Side-chain replacements in a nanobody against a DeoR-type protein

The nanobody covered a patch of helices, strands and loops near the C-terminal end of its target, an HTH deoR-type domain-containing protein from Paenibacillaceae. This surface mixed charged, polar and hydrophobic side chains.

Target sequence: MLTGTRRHEIMKLLELKRQVTIIELAEKFNVSQMTIRRDLDLLQSEGKVQRSHGGAIKVKRFMGANYDQRANEHKAEKMAIAREAVKHIQDGMSVILDAGTTVAAMVEELERFKGLKIITRDLHTALLLSNEDRFGTFDVYCTGGRLSKWAYSLDGIYAEKMLSSLTVDVAFLTCEAVSHAKGAMAWSPMLVGARQTAMNAAAKSVLLVDAAKFSYNSLAIFASLDSFDEIITDNRLDEYEAGIYIEEGYPLNVVSVS

Starting nanobody: QVQLVESGGGSVQPGESLRLSCQASGRTISGFAMAWYRQAPGKQRELVARIRTKGSTTYGDSAWGRFTISRDNTRNTVYLQMTSLNVEDTAVYYCNGIPALPGPGEEIEEYWGRGTQVTVSS

Computed backbone of the complex, before any changes:
Amino acid sequence: MLTGTRRHEIMKLLELKRQVTIIELAEKFNVSQMTIRRDLDLLQSEGKVQRSHGGAIKVKRFMGANYDQRANEHKAEKMAIAREAVKHIQDGMSVILDAGTTVAAMVEELERFKGLKIITRDLHTALLLSNEDRFGTFDVYCTGGRLSKWAYSLDGIYAEKMLSSLTVDVAFLTCEAVSHAKGAMAWSPMLVGARQTAMNAAAKSVLLVDAAKFSYNSLAIFASLDSFDEIITDNRLDEYEAGIYIEEGYPLNVVSVS
Amino acid sequence: QVQLVESGGGSVQPGESLRLSCQASGRTISGFAMAWYRQAPGKQRELVARIRTKGSTTYGDSAWGRFTISRDNTRNTVYLQMTSLNVEDTAVYYCNGIPALPGPGEEIEEYWGRGTQVTVSS
Repeated sequence: MLTGTRRHEIMKLLELKRQVTIIELAEKFNVSQMTIRRDLDLLQSEGKVQRSHGGAIKVKRFMGANYDQRANEHKAEKMAIAREAVKHIQDGMSVILDAGTTVAAMVEELERFKGLKIITRDLHTALLLSNEDRFGTFDVYCTGGRLSKWAYSLDGIYAEKMLSSLTVDVAFLTCEAVSHAKGAMAWSPMLVGARQTAMNAAAKSVLLVDAAKFSYNSLAIFASLDSFDEIITDNRLDEYEAGIYIEEGYPLNVVSVS
Repeated sequence: QVQLVESGGGSVQPGESLRLSCQASGRTISGFAMAWYRQAPGKQRELVARIRTKGSTTYGDSAWGRFTISRDNTRNTVYLQMTSLNVEDTAVYYCNGIPALPGPGEEIEEYWGRGTQVTVSS
């Protein structure tokens, strides 16, 4: 089998399994483990895999889904993440709910709190929070800024200016991709400034990210994983992949879907 | 671009205290998550303590509530106050820094010091 064909087949296996071991690949292709290591090193240098203990995980590029699509994906997982996230909230706190459907899932869990001061650049979240019967004690601010119709979010320097004038107790953020090598990543450089500004405004920052976002690359890095006080994901992140982050000392919290 | 130099290590008896210092140069540490790690002979490097840009801290299990990490951004220095030391604390202690919020086009790069030896023995 030609070397290029073998690396192509490795990538096909990773589409099906997400991860492979050196031993498994060496047996399948009837080559030495050293040959497989060279293949995986080359694939990693091309940004296609992430090397791990004894194997590799496929690195996927973010394949931009719009807001409505994302809102309908992984709902149970997002709700489990949201239930864990609200443990950081007490009555009367000031909270940034940043943009994204995973953070927006927190809104269902907020009804039991009183007197929150909420700041968001997510139009959908702001609209949900406008319900006076459910959230009448909340003081809600929606940032200004440039509207992304695709994401229903406000971005750019006007959003950043409002956020930079604030000091809040906690910020909840999401991202489009996470990897242990690159941290938390955004689909567009235009999303970097607002997220960083929200994190700077808050005494603590919590990243909410469903498991499907792990081991992807995206266009723009906005934060190291060490910059978060907690990273909450769901249990579709398998034990091997979660172990990569936990062994490196990242504050990863894997919640079960109930 | 960032250099980290540890100091304050040495030999002490069980029950004694040490204060480690990590002097940074090249860039201010105000934008960095800073940490202390340690590596005992034959063991993997483990987190001792981390302090984030806003001052929140995380301690590894090995710190046993006996260690305190602090930062002085004006002196560009991170400290580890170690009390009630025991023989299991014998290790090389490393200072670590990671930019919390990278600039445009910047990758996240870890910076490590060379380490300082701490030896606890009767």

All structures, and all judgments of whether binding rose, fell or held, were computed rather than measured. Each trial made one replacement in the incumbent, the best design up to that point. Numbering runs sequentially along each chain, without an antibody scheme; residues cited below 123 belong to the binder, and higher ones to the target.

Trial 1. R50K, in CDR2, was predicted to bind more tightly than the starting design and became the incumbent. Lysine kept arginine's packing and salt bridge with target Asp226, but hydrogen-bonded to the backbone of Glu248 instead of Gly249. Binder Arg52 also rearranged, trading backbone bonds to Asp226 and Phe228 for one to Gly249 and settling against Asp226 and Pro251. The smaller cation may have made room for its neighbor.

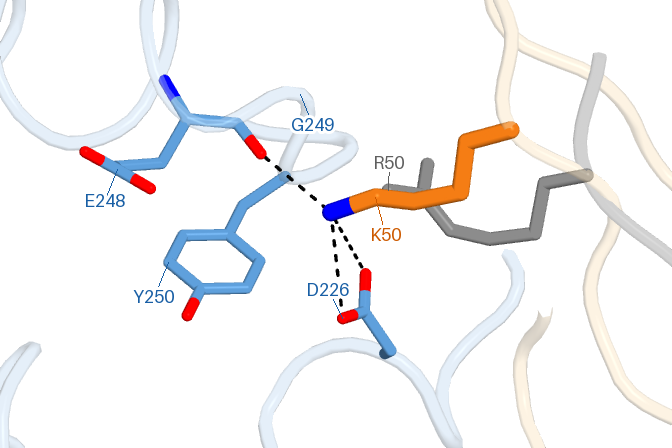
R50K near target Asp226, Glu248 and Gly249, with the old side chain in gray, the new in orange and target residues in blue. These views use one predicted model apiece and draw its polar contacts as dashes; the text counts only contacts that most of the models share.

Trial 2. In the R52V variant, the modelled interaction was greatly weakened, and the incumbent stayed. Arg52, in CDR2, had lain against target Asp226 and Pro251 and bonded to the Gly249 backbone. The variant could not be placed reliably on the target, so its contacts were unknown, but valine has neither arginine's reach nor its side-chain hydrogen-bond donors.

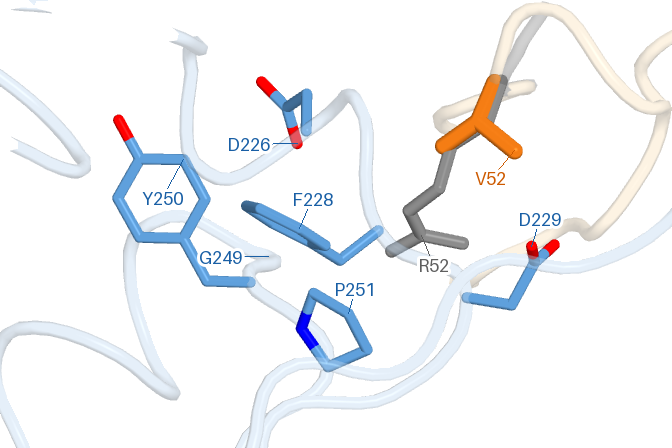
R52V, laid onto the earlier design's pose, near target Asp226, Gly249 and Pro251.

Trial 3. L101F, in CDR3, probably tightened binding, according to the calculation, and was carried forward. Leucine had touched target Gln196, Met199 and Ala223; phenylalanine kept these partners and reached Asn200 as well. The broader ring plausibly covered more of this helix face. Nearby, a backbone hydrogen bond to target Ser224 passed from binder Ala100 to Pro99, and Pro102 lost its bond to Gln196.

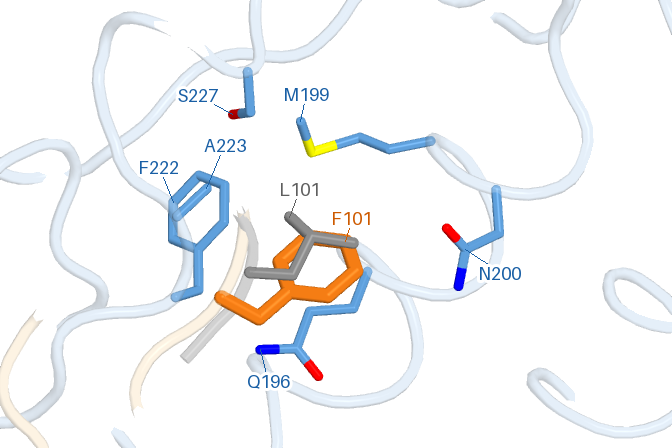
L101F beside target Gln196, Met199, Asn200 and Ala223.

Trial 4. When I108R was set against the incumbent, the predicted advantage lay with the incumbent. Isoleucine, in CDR3, had rested on target Ile221 and Ser224, whereas arginine met Ala181 and hydrogen-bonded to Tyr250. The new polar bond apparently did not repay the loss of hydrophobic contact with Ile221.

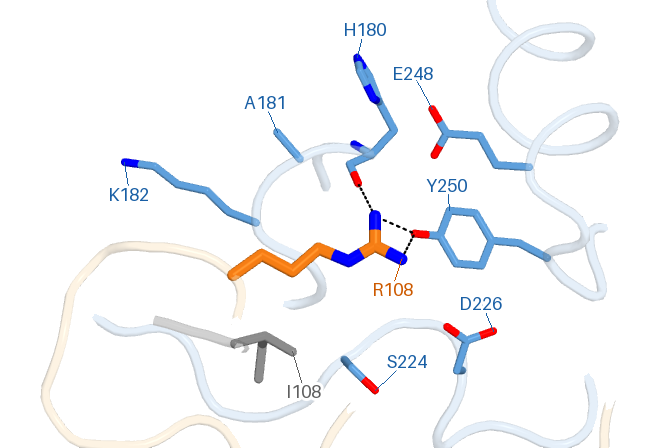
I108R with target Ala181, Ser224 and Tyr250.

Trial 5. T58A, in CDR2, was computed to bind more tightly than the incumbent and took its place. Threonine had only grazed target Gly249, while alanine sat against it. Elsewhere in the binder, Arg52 gained a salt bridge with Asp226, Thr53 met Ser227 and Lys54 met Asp229, although Ser56 lost its hydrogen bond to Asp229. A smaller side chain may have let CDR2 settle closer to the target.

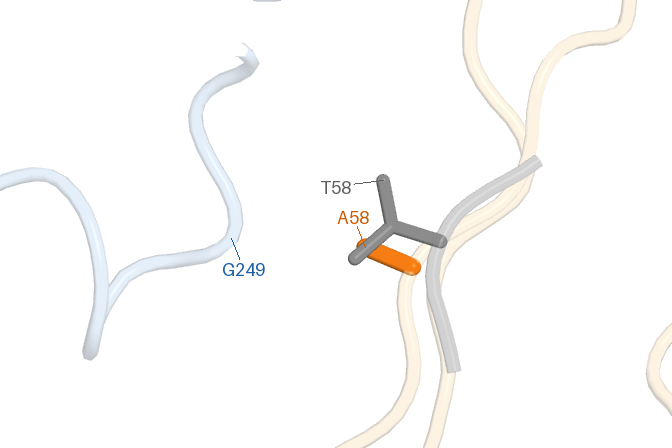
T58A opposite target Gly249.

Trial 6. In the P102D variant, the predicted interaction was much weaker, and the replacement was dropped. Proline, in CDR3, had packed against Ile221 and Phe222 in a target strand; aspartate merely brushed Gln196. A carboxylate was presumably a poor partner for this hydrophobic stretch, and the loop also lost proline's backbone restraint.

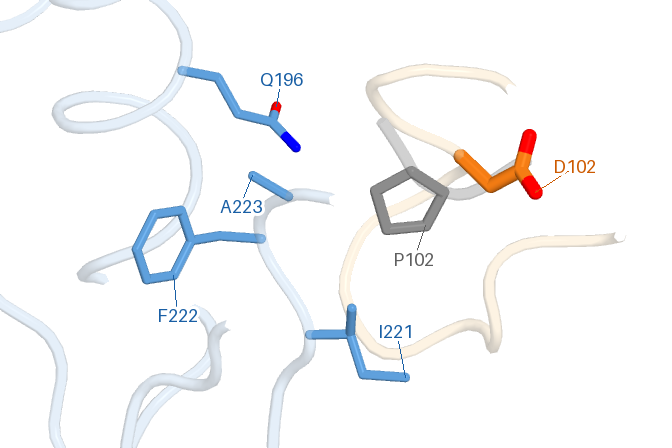
P102D near target Gln196, Ile221 and Phe222.

Trial 7. P102F was expected to leave the nanobody binding far less tightly, so proline remained. No trustworthy arrangement of the complex emerged to show what became of the contacts with target Ile221 and Phe222. Hydrophobicity alone seemed insufficient here, and proline's compact shape or rigidity may have mattered too.

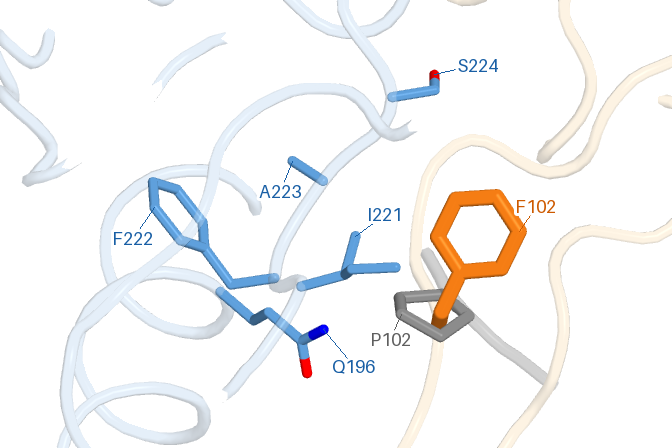
P102F near target Ile221, Phe222 and Ala223.

Trial 8. K54R against the incumbent was about a tie in predicted binding, and lysine was retained. This CDR2 lysine had bonded to the backbones of target Met199 and Ala202 and lain against Lys204 and Asp229. Arginine bonded to the backbones of Met199, Ala203 and Ser227, and added a hydrogen bond to Ser205 and a salt bridge with Asp229, while binder Thr53 left Ser227. The richer polar network brought no evident gain, suggesting that either long cation could serve.

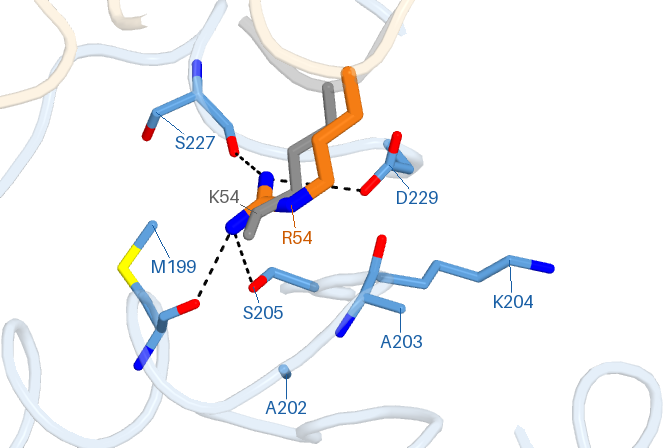
K54R among target Met199, Ala203, Ser205, Ser227 and Asp229.

Trial 9. R52F was predicted to bind far more loosely than the incumbent and was discarded. The ring preserved packing against target Asp226 and Pro251, but the salt bridge to Asp226 and the bond to the Gly249 backbone disappeared, as did binder Ala58's contact with Gly249. Together with the valine result, this implied that position 52 needed arginine's polar end and that bulk could not substitute.

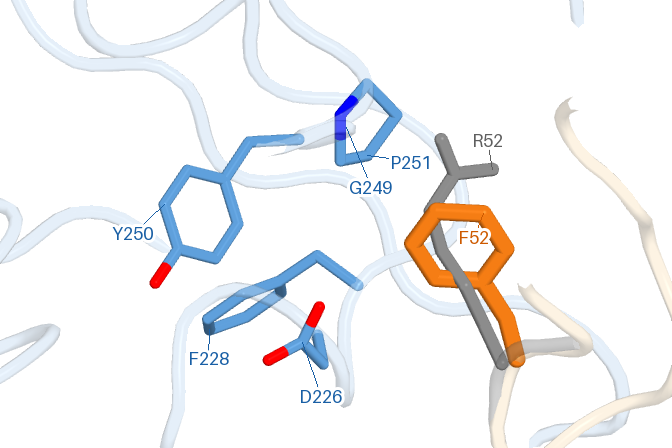
R52F beside target Asp226, Gly249 and Pro251.

Trial 10. In the K54L variant, the computed interaction was weakened, leaving the incumbent in place. Leucine still touched target Lys204 but lost Asp229 and could not bond to the backbones of Met199 and Ala202. Binder Thr53 again left Ser227. Because that also happened with the tolerated arginine, the missing charged donor was the likelier cause.

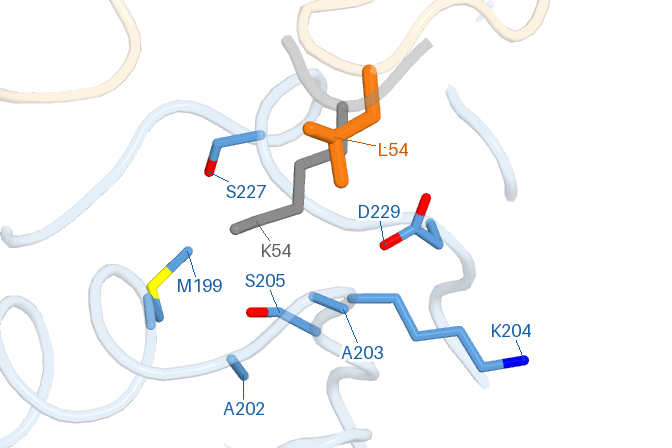
K54L among target Met199, Ala202, Lys204 and Asp229.

Trial 11. S56R, in CDR2, probably left binding much weaker, by the model's estimate, and was not kept. Serine had scarcely reached target Asp229. Arginine packed against it but brought its positive charge close to target Lys204. The binder also lost the Arg52 salt bridge and the contacts of Thr53 with Ser227 and Lys54 with Asp229. Repulsion and crowding may both have unsettled the loop.

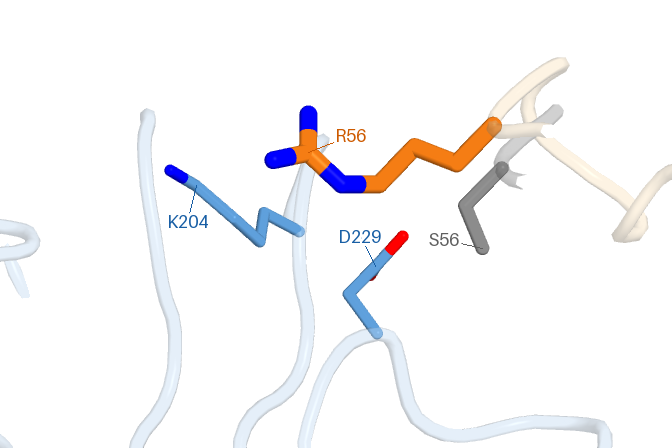
S56R with target Lys204 and Asp229.

Trial 12. Between K50R, which restored the starting residue, and the incumbent, predicted binding strongly favored the incumbent. Arginine matched lysine's contacts with target Asp226 and the Glu248 backbone, so these did not explain the result. The cost may have been indirect: although binder Lys54 gained contact with Ala203 and Ser56 bonded to Asp229, Arg52 lost its salt bridge, Thr53 left Ser227 and Lys54 left Asp229.

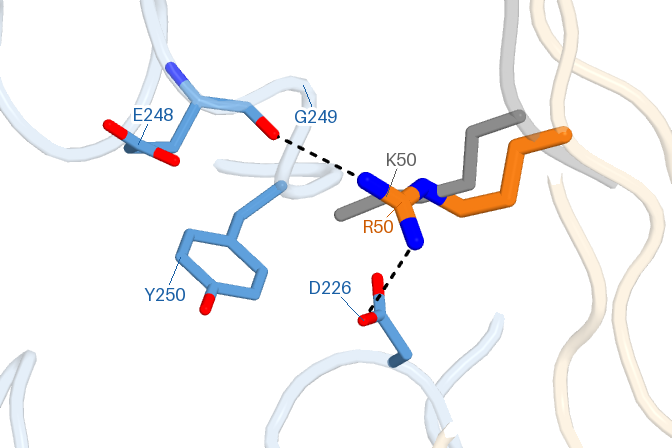
K50R near target Asp226, Glu248 and Gly249.

Trial 13. P102A was modelled as binding more loosely than the incumbent and was set aside. Alanine kept contact with target Ile221 and made a backbone hydrogen bond to Gln196, but lost Phe222. In CDR2, Lys54 exchanged its Asp229 contact for a bond to Ser205, and Thr53 left Ser227. The penalty was milder than with aspartate or phenylalanine, perhaps because a small nonpolar residue partly imitated proline.

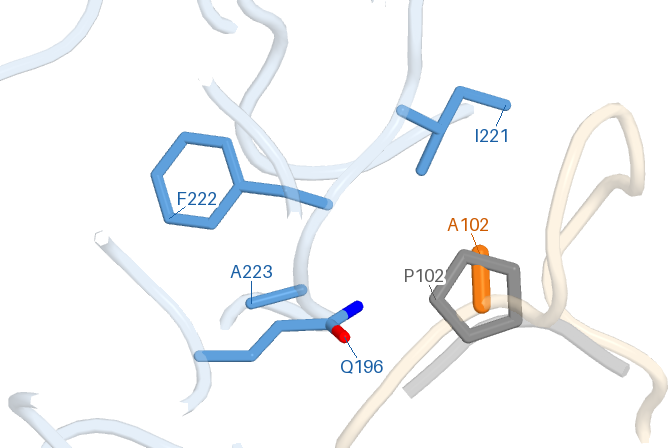
P102A near target Gln196, Ile221 and Phe222.

Trial 14. In the F101I variant, the predicted interaction was sharply weakened, and phenylalanine stayed. Of target Gln196, Met199, Asn200 and Ala223, isoleucine reached only Gln196. Binder Ala100 gained contact with Ser227, but Pro102 lost Ile221, Thr53 lost Ser227 and Lys54 lost Asp229. Branching close to the backbone, isoleucine apparently could not span a surface that leucine had partly covered and phenylalanine covered more fully.

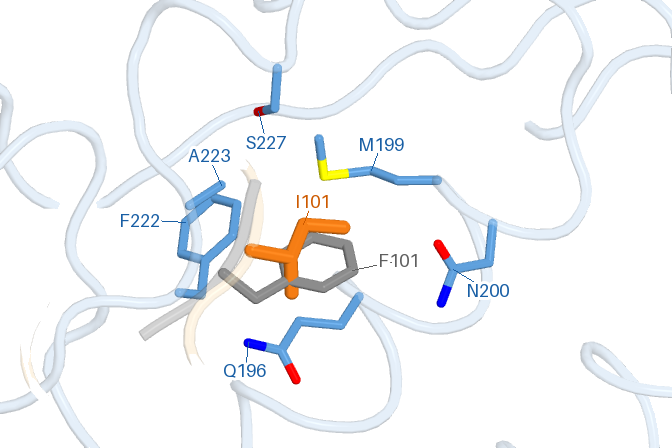
F101I beside target Gln196, Met199, Asn200 and Ala223.

The best design overall was that of trial 5, combining R50K, L101F and T58A. Its interface was modelled with confidence, and its predicted binding was far better than that of the starting nanobody.

Final nanobody: QVQLVESGGGSVQPGESLRLSCQASGRTISGFAMAWYRQAPGKQRELVAKIRTKGSTAYGDSAWGRFTISRDNTRNTVYLQMTSLNVEDTAVYYCNGIPAFPGPGEEIEEYWGRGTQVTVSS

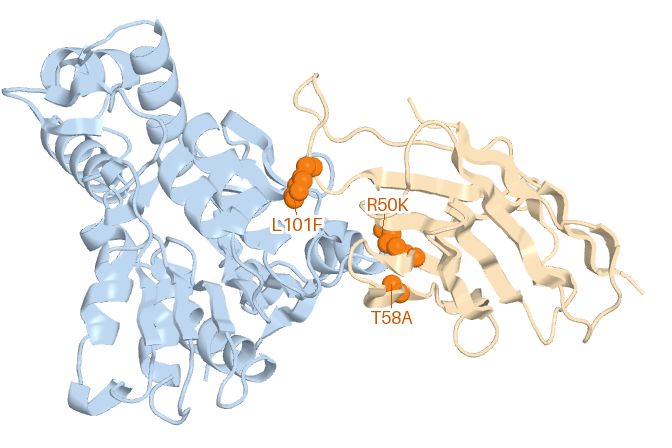
The final complex, with the target pale blue, the binder pale orange and side chains that differ from the start as orange spheres.

Against this target, the predictions favor a positively charged CDR2 facing the acidic residues and exposed backbone. Binder Lys50 and Arg52 pair with target Asp226, with lysine preferred to arginine at 50. Position 54 needs a long cation, either lysine or arginine, to reach the backbone around target Met199. Small residues suit the flanks: serine at 56, and alanine at 58 against target Gly249.

In CDR3, the predictions favor closely fitted nonpolar side chains: phenylalanine at 101 over the target helix from Gln196 to Asn200, proline at 102 on Ile221 and Phe222, and isoleucine at 108 beside Ile221. They argue against hydrophobic replacements at 52 or 54, arginine at 56 or 108, isoleucine at 101, and exchanging Pro102 for an acidic, bulky or smaller residue.